Student: The target is the IDEAL domain-containing protein from Halalkalibacter oceani.

Target sequence: MKKLVHEDLSLAITRKELKGIVQACLNQQFQIFWGFHKGTMILHIYNSEERNLLTFRRHKHYLELLRAQIISFPVLQVLDFSIQFTLKTRKRLEQKRKRTAREIYQEIDYYLMVLHEELTTNNQMSVQEIKHKLEELRREQKRLAKG

Starting antibody Fv: VH: EVQLVQSGAEVKKPGASVKVSCKASGYISEYSYLYWVRQAPGQGLEWIGEIYVEEGDANFNEKFKSRATLTVDTSTSTAYLELSSLRSEDTAVYYCARIQNPGYWGQGTLVTVSS VL: DIQMTQSPSSLSASVGDRVTITCKASQNIYSNLAWFQQKPGKAPKGLIYSASNLGSGVPSRFSGSGSGTDFTLTISSLQPEDFATYYCQQNNSPPRTFGQGTKVEIK

Predicted starting complex, target first:
């Protein structure tokens, strides 16, 4: 499969879930190596051809998955079975888009209200500046909808 | 197939520094750790530290942390161990190694520290 | 630091014998243990990875087992070329520590 990279994750993983992931990957003939890099833990799941990386921050009672680099379909299947990885990462991306779109919509509403006031006071310089701002926000909104 | 080829034996006086090289034949793996391990005459294996090849940052055995430096030059596929303030107790064969399977060990570099 | 203790420190055995070497960790290392073989004057060679995974090109008479704190290397039928010193090593966390070694001598 094509390489799948997720940055900026924040998925809580129990130690029992991690043990299950590791055992399932071992059963699929992958090997395990624990790396350490700048205070994080990096789980290497690899064979002679492919290397998958999961980066964790340790907390007292759980691990937080911060980054995933997945190239092996069996590893993705283990993650989906064990922690619903694809579902959770899809929901996180959708929530980020909704919040961003909401913020843009709120700014558009604000500048439409300001435009209305400037038109009633006949301030032509301010009207042109507001129109330009609205065009910029509209372009940003379209880019987000395409992503 | 990767092979690790180390620099030749060194004779040093106490207080000096030594720099041991470890060249990979072929390409050093990006997401790999390279270990440095030593073995004093008649003794077991002692982990000195490791370097994360992609990022160039290292983890050390505390025993060596103040005196050891690990670097990697990815353009030449060569890793280096530098050990300073040498003592007679530092007399050992020094190995570089890739411990993950498939594993590769350098042939070893004898460093002798004597006055 | 995780201390690794091997038993026995040395043993003598005959060709064809079943040989068992144990390695005990001072704390849980799950399955993050490797076994190495070292012959005199040579660099170490990896035998077993992740407690039980046979290394590439390693004869099937070698096997590893265990998890948690107690691990075993087994040679099912000792051969003359198995005269060597064997080391376990934990890779659960830095510092990556080795056992003190087990010397296997052929009678």
């Amino acid at each position: 499969m094509k390489k799948l990279v997720h940055e900026d994750l924040s998925l809580a993983i129990t130690r029992k879930e991690l043990k299950g992931i590791v055992q399932a990957c071992l059963n699929q003939q992958f090997q395990i190596f624990w790396g350490f890099h700048k205070g994080t833990m990096i789980l290497h799941i690899y064979n002679s051809e492919e290397r998958n990386l999961l980066t964790f921050r340790r907390h007292k009672h759980y691990l937080e998955l911060l980054r995933a680099q997945i190239i092996s379909f069996p590893v993705l299947q283990v993650l989906d079975f064990s922690i619903q990885f694809t579902l959770k990462t899809r929901k996180r991306l959708e929530q980020k888009r909704k919040r961003t779109a909401r913020e843009i919509y709120q700014e558009i509403d604000y500048y439409l209200m300001v435009l209305h006031e400037e038109l009633t006071t006949n301030n032509q310089m301010s009207v042109q500046e507001i129109k330009h701002k609205l065009e910029e926000l509209r372009r940003e909104q379209k880019r987000l909808a395409k992503g | 197939e990767v092979q690790l080829v180390q620099s030749g034996a060194e004779v040093k006086k106490p207080g000096a520094s030594v720099k041991v090289s470890c060249k990979a034949s072929g390409y050093i793996s990006e997401y790999s750790y390279l270990y440095w391990v030593r073995q004093a005459p008649g003794q077991g294996l002692e982990w000195i530290g490791e370097i994360y090849v992609e990022e160039g940052d290292a983890n050390f055995n505390e025993k060596f942390k103040s005196r050891a430096t690990l670097t990697v030059d990815t353009s030449t596929s060569t890793a280096y161990l530098e050990l300073s303030s040498l003592r007679s107790e530092d007399t050992a064969v020094y190995y570089c190694a890739r411990i993950q399977n498939p594993g590769y060990w350098g042939q070893g570099t004898l460093v002798t520290v004597s006055s | 630091d995780i201390q690794m203790t091997q038993s026995p420190s040395s043993l003598s055995a005959s060709v064809g014998d079943r040989v068992t070497i144990t390695c005990k960790a001072s704390q849980n290392i799950y399955s993050n243990l490797a076994w190495f073989q070292q012959k005199p004057g040579k660099a170490p060679k990896g035998l077993i990875y992740s407690a039980s995974n046979l290394g590439s090109g390693v004869p099937s008479r070698f096997s590893g087992s265990g998890s948690g704190t107690d691990f075993t290397l087994t040679i099912s039928s000792l051969q003359p070329e198995d005269f060597a010193t064997y080391y376990c090593q934990q890779n659960n966390s830095p510092p990556r520590t080795f056992g003190q070694g087990t010397k296997v001598e052929i009678k």

Tutor: All structures and binding outcomes here are computed predictions, not laboratory measurements.

Student: Numbering each chain sequentially, with H: for heavy and L: for light, what do H:R98Q and H:N101V do in CDR-H3?

Tutor: They give a poorer predicted binder, with no reliable pose. H:Arg98 sat near the like-charged target Arg51, while H:Asn101 hydrogen-bonded to target Gln31 and, through its backbone, Tyr46. Losing the asparagine's amide may outweigh any relief from repulsion, though the two changes can't be separated.

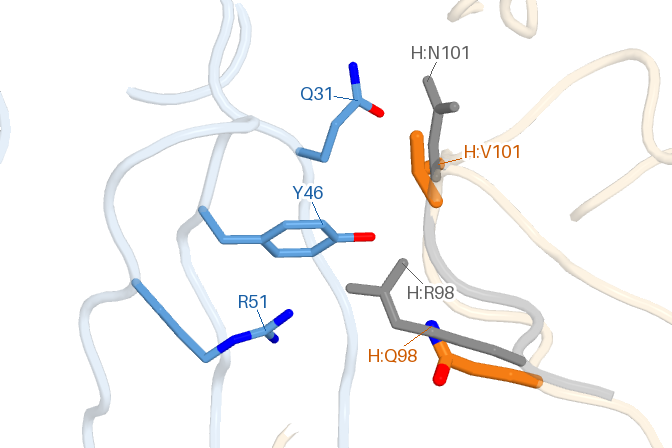
H:R98Q and H:N101V near target Gln31, Tyr46 and Arg51, with old side chains gray, new ones orange and target residues blue. These views use one predicted model apiece and draw its polar contacts as dashes; only those that persist from model to model count as bonds in the text.

Student: What about L:P94S with L:R96T in CDR-L3?

Tutor: Predicted binding is about unchanged, so the starting design stays. Both original residues lay against target Phe36, and L:Arg96 hydrogen-bonded to the backbone of target Trp34. The mutant docks differently, with L:Ser94 making no lasting contact and L:Thr96 grazing target Arg102. Similar outcomes can hide different interfaces.

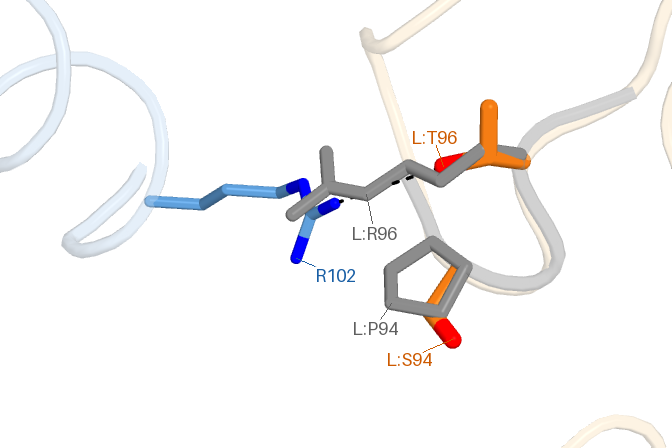
L:P94S and L:R96T by target Arg102, with the old binder overlaid on the new pose.

Student: And L:N92Y in the same loop?

Tutor: This mutant is less likely to bind, by the model. L:Asn92 only brushed target Trp34 and Phe36, yet tyrosine leaves no convincing pose. Perhaps the ring is too bulky here.

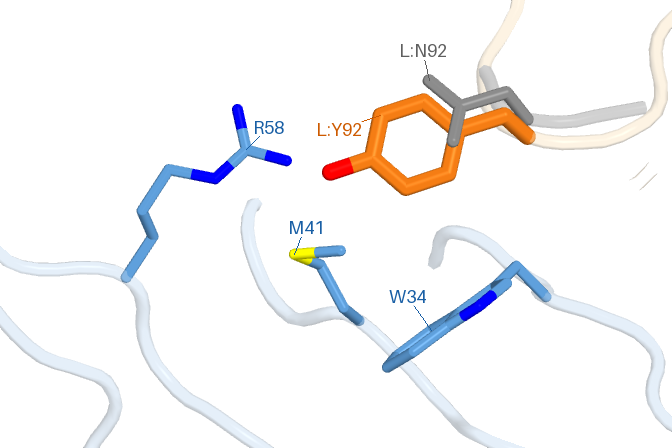
L:N92Y beside target Trp34, Met41 and Arg58.

Student: How does H:Q100W with L:R96D fare?

Tutor: It is a poorer predicted binder, again without a dependable pose. H:Gln100 in CDR-H3 rested on target Phe33. Tryptophan may crowd that spot, while the short, acidic aspartate cannot replace L:Arg96's hydrogen bond to the target backbone. Either could be responsible.

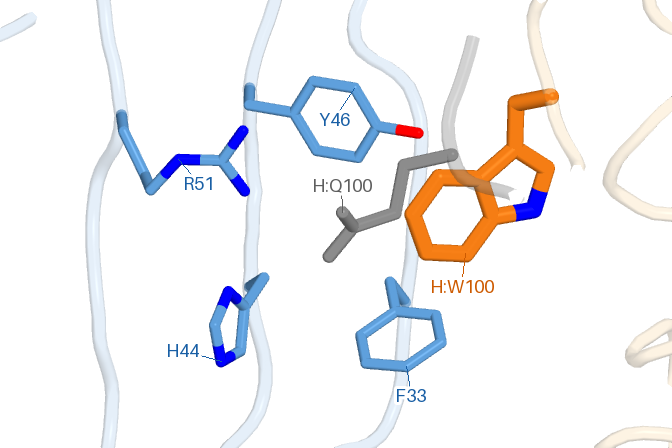
H:Q100W overlaid on the earlier pose, near target Phe33, His44, Tyr46 and Arg51.

Student: What happens with H:Y31Q in CDR-H1?

Tutor: It is a better predicted binder and becomes the current lead. The tyrosine lay against target Arg51 and Leu53, with a backbone hydrogen bond to His44. Glutamine keeps the Leu53 contact and hydrogen-bonds to target Gln69, a new polar link that plausibly explains the gain.

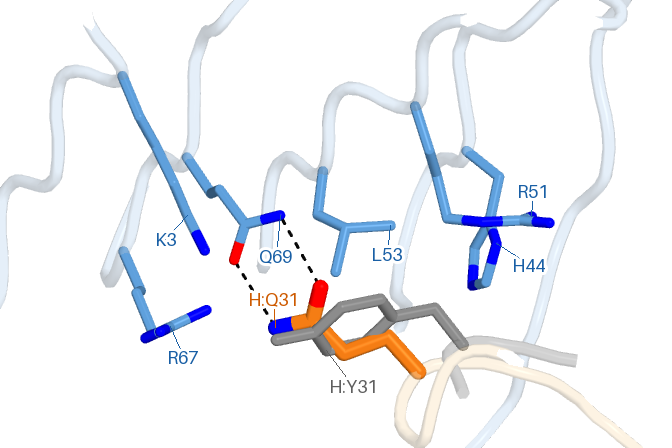
H:Y31Q among target His44, Arg51, Leu53 and Gln69.

Student: And L:S93Q in CDR-L3?

Tutor: The model finds it about as likely to bind, so it isn't kept. Serine and glutamine both lean on target Phe36, and the extra length brings no new partner.

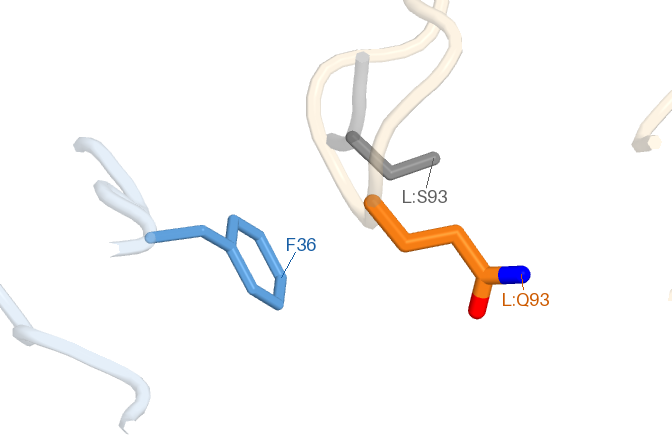
L:S93Q next to target Phe36.

Student: What of L:S31D in CDR-L1 with L:S56N in CDR-L2?

Tutor: The pair makes a poorer predicted binder. L:Ser31 skimmed target Leu26, the aspartate skims Gln29, and position 56 has no stable contact either way. The pose moves, separating H:Tyr35 from target Phe33 and H:Gln100 from target His44 and Tyr46. Those distant losses may be the cost.

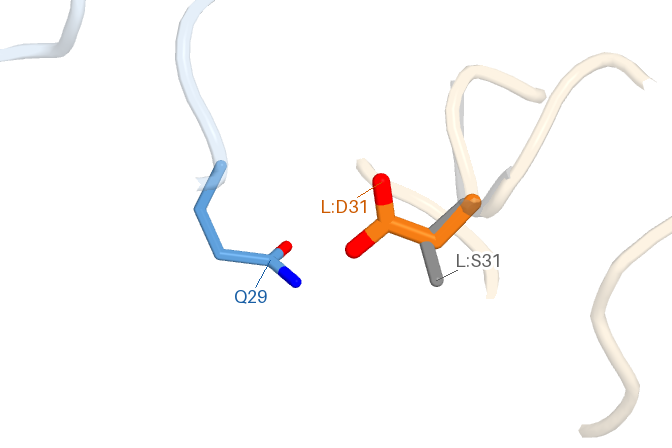
L:S31D by target Gln29, with the old binder overlaid on the new pose.

Student: Suppose L:S93Q is combined with H:S29N and H:Y35W in CDR-H1?

Tutor: That mutant is more likely to bind, by the model, and all three mutations carry forward. Position 29 still grazes target Arg51 and L:Gln93 still meets target Phe36, while H:Asp57 loses target His37. H:Trp35 offers target Phe33 a broader ring than tyrosine did. That could help, but neither heavy-chain change is isolated.

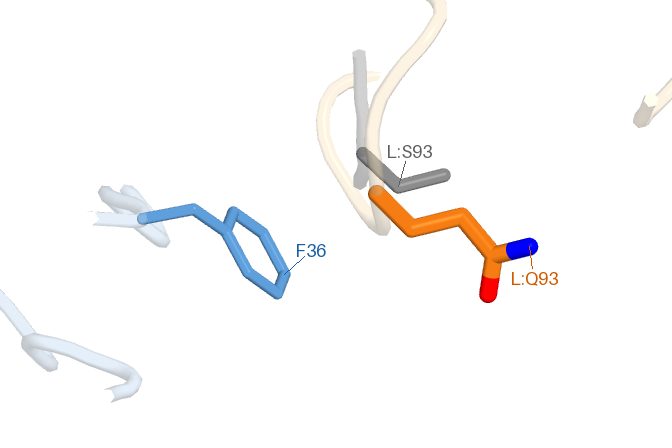
L:S93Q and target Phe36 in the triple mutant.

Student: Does L:L54M in CDR-L2 matter?

Tutor: It is an equally good predicted binder and is left out. Both hydrophobic side chains hardly reach target Gln31.

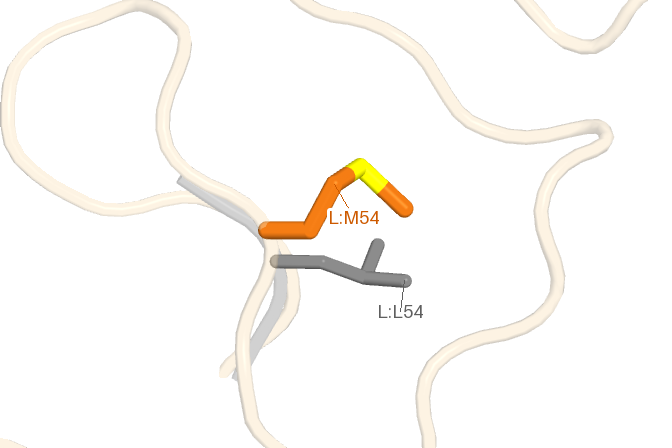
L:L54M, with no target residue close enough to draw.

Student: What if H:Q31Y and H:W35Y restore both tyrosines?

Tutor: Binding becomes less likely, by the model. Neither tyrosine holds a stable contact, so position 31 loses target Leu53 and Gln69, and position 35 loses target Phe33, as does L:Asn91. Both tyrosines made contacts in the starting design, so their fit seems to depend on context.

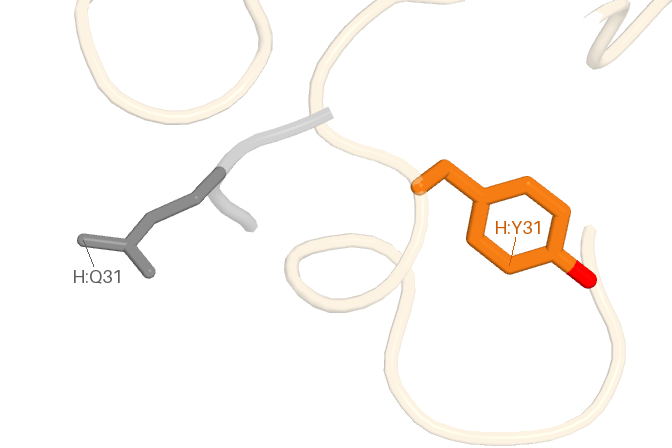
H:Q31Y, with the old binder overlaid on the new pose and no target residue close enough to draw.

Student: And H:Q31Y with H:E30K next door?

Tutor: This is a better predicted binder and takes over as the current lead. H:Tyr31 lies against target Arg51 and Leu53 and keeps the Gln69 hydrogen bond, so either side chain can supply that link. Position 30 has no lasting contact with either charge. Elsewhere, L:Tyr30 gains target Arg15 and the L:Asn92 backbone bonds to target Arg58, while H:Glu55 loses its salt bridge to target Lys38 and CDR-L2 loses two hydrogen bonds. Neither mutation can take sole credit.

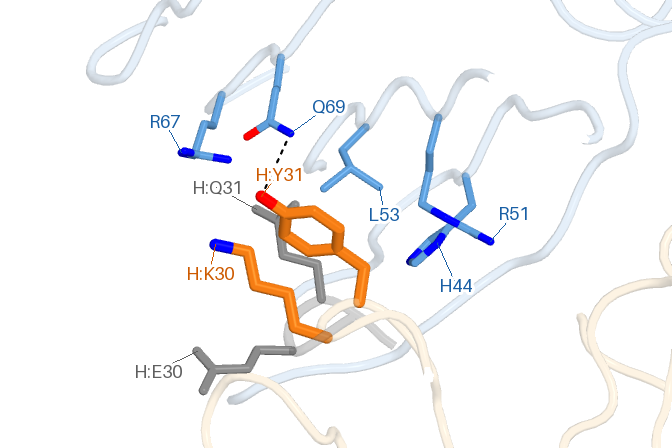
H:E30K and H:Q31Y near target Arg51, Leu53 and Gln69.

Student: How about H:Y33F in CDR-H1 with H:Q100F and H:N101D?

Tutor: They yield a far poorer predicted binder. H:Phe33 keeps the packing but lacks the hydroxyl that bonded to the backbone of target Phe36. H:Phe100 touches more residues and gains a backbone bond to target Tyr46, but gives up the bond to His44. H:Asp101 loses its bonds to target Gln31 and Tyr46. The Gln69 and Arg15 links also go. Extra aromatic packing apparently cannot replace this polar network.

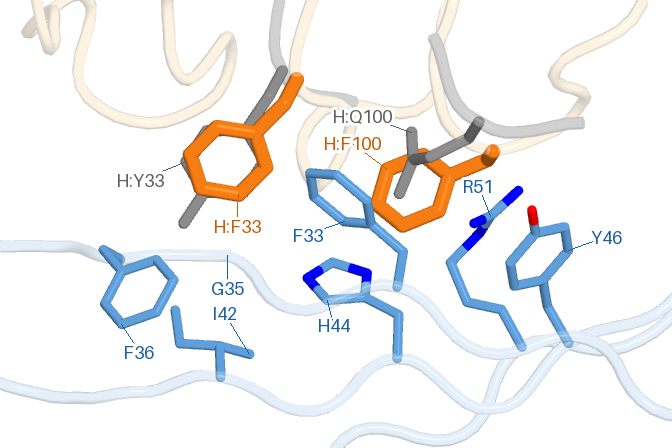
H:Y33F and H:Q100F against target Phe33, Phe36, His44 and Tyr46.

Student: What do H:N29S and L:N92F do?

Tutor: By the model, they make binding less likely. Position 29 grazes target Arg51 as before. L:Phe92 loses the backbone bond to target Arg58 and only brushes Trp34 and Phe36. L:Tyr30 leaves target Arg15, and L:Gln93 replaces L:Arg96 against target Phe36. Together with L:N92Y, this suggests rings fit badly at 92.

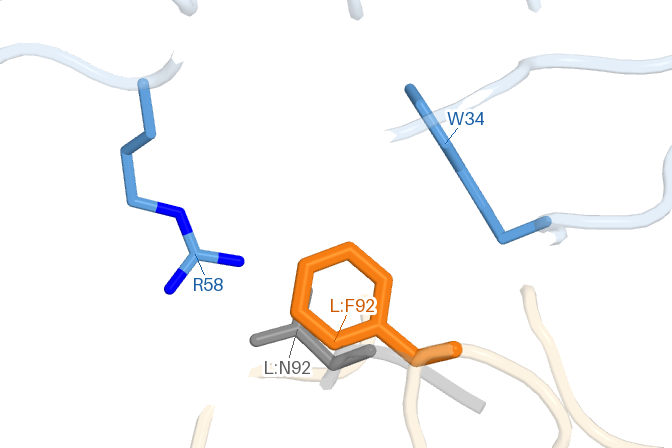
L:N92F near target Trp34 and Arg58.

Student: And L:Y30D in CDR-L1 with L:P94L?

Tutor: The result is a better predicted binder, and both mutations join the current lead. L:Tyr30 packed against and hydrogen-bonded to target Arg15, whereas aspartate forms a salt bridge with Lys19 on a target helix. L:Leu94 keeps a hydrophobic contact with target Phe36. L:Ser50 gains target Leu26, though H:Tyr33 loses target His44 and L:Gln93 loses target Arg58. The charge pairing and the leucine could each contribute.

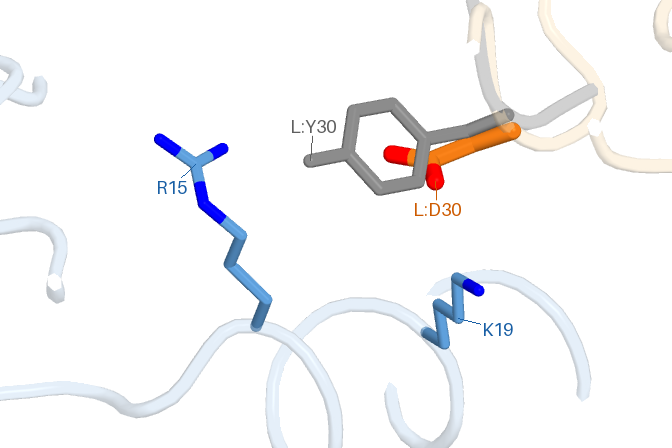
L:Y30D with target Arg15 and Lys19.

Student: What about L:N53Q in CDR-L2?

Tutor: It is a poorer predicted binder. Asparagine skimmed target Leu26, Phe30 and Gln31, while the longer glutamine bonds to the Phe30 backbone and rests on Gln31. However, L:Asp30 stops packing against target Lys19, so the local gain may come at a price elsewhere.

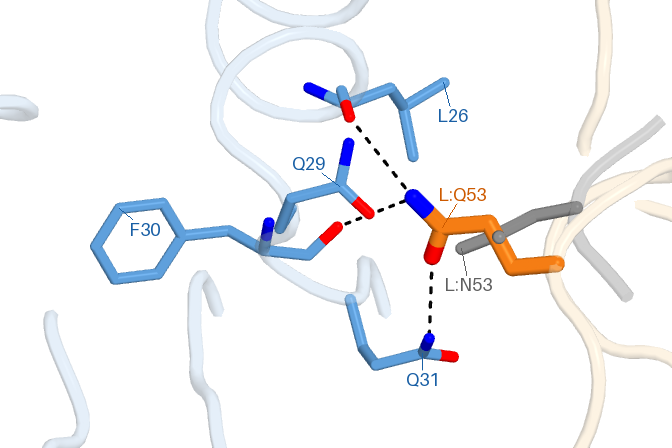
L:N53Q near target Leu26, Gln29, Phe30 and Gln31.

Student: How do H:N59S in CDR-H2, L:L94A and L:R96Q fare together?

Tutor: This mutant is far less likely to bind, by the model. All three side chains shrink around target Phe36. H:Ser59 loses the bond to its backbone, though L:Ala94 still touches the residue. L:Gln96 barely reaches it and gives up target Phe33 and the Trp34 backbone. L:Asp30 also loses packing on target Lys19. A new bond from L:Asn91 to the target Trp34 backbone apparently cannot compensate.

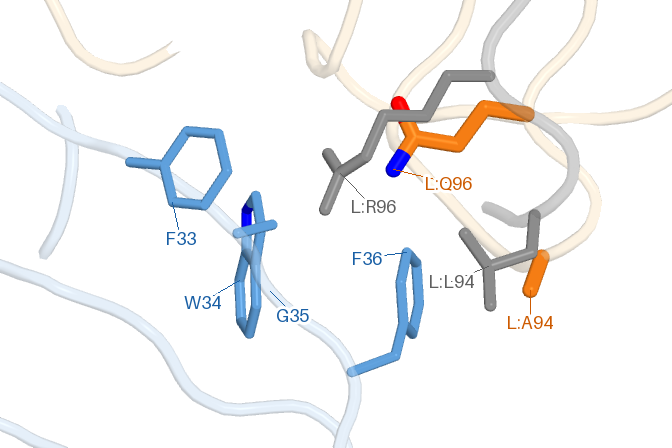
L:L94A and L:R96Q beside target Phe33, Trp34, Gly35 and Phe36.

Student: And L:N32F in CDR-L1?

Tutor: It is a comparable predicted binder, so the current lead stands. Asparagine packed against and hydrogen-bonded to target Trp34. Phenylalanine trades that bond for hydrophobic contact with target Val22, Ile32, Phe33, Trp34 and Leu43, while L:Ser50 loses target Leu26. The exchange seems to break even.

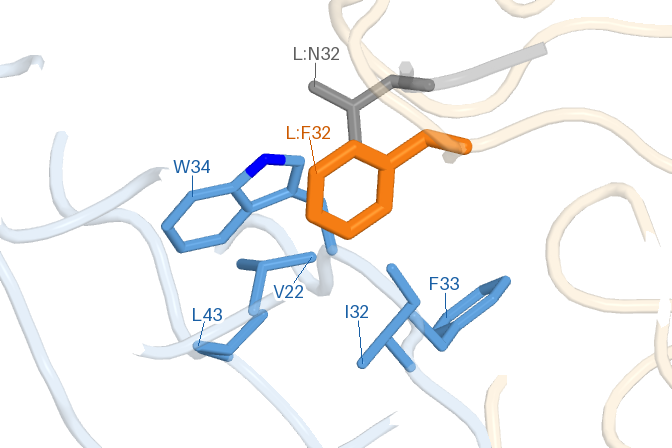
L:N32F among target Val22, Ile32, Phe33, Trp34 and Leu43.

Student: Which design comes out best overall?

Tutor: The one carrying H:S29N, H:E30K, H:Y35W, L:Y30D, L:S93Q and L:P94L, with H:Tyr31 restored. It is a far better predicted binder than the start, with a confidently modelled interface.

Its sequence: VH: EVQLVQSGAEVKKPGASVKVSCKASGYINKYSYLWWVRQAPGQGLEWIGEIYVEEGDANFNEKFKSRATLTVDTSTSTAYLELSSLRSEDTAVYYCARIQNPGYWGQGTLVTVSS VL: DIQMTQSPSSLSASVGDRVTITCKASQNIDSNLAWFQQKPGKAPKGLIYSASNLGSGVPSRFSGSGSGTDFTLTISSLQPEDFATYYCQQNNQLPRTFGQGTKVEIK

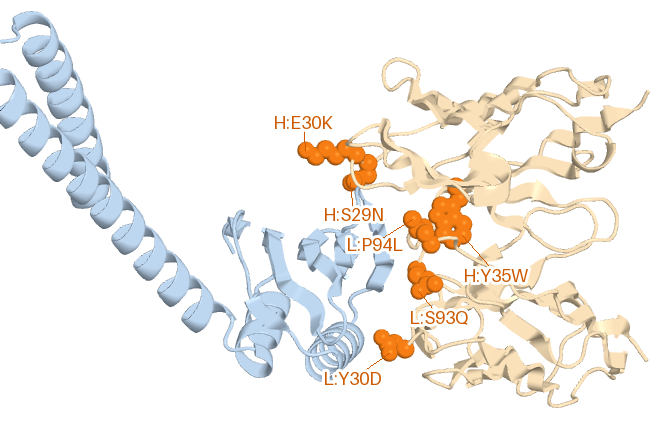
The final complex, with the target pale blue, the binder pale orange and side chains that differ from the start as orange spheres.

Student: So what does this target want from a binder?

Tutor: The predictions favor gripping the target strand from Phe33 to Phe36 through both side chains and backbone. H:Tyr33, H:Trp35 and L:Leu94 supply aromatic or hydrophobic packing, while H:Tyr33, H:Asn59 and L:Arg96 donate hydrogen bonds to that backbone.

Around this core, they favor amides at H:100 and H:101 for target His44, Gln31 and Tyr46, a side chain at H:31 that reaches target Leu53 and Gln69, and an acid at L:30 facing target Lys19. L:32 accepts an amide or a ring.

They disfavor rings at L:92, bulky aromatics at H:100 and shrinking several side chains around target Phe36 at once, although most of that evidence comes from combined mutations.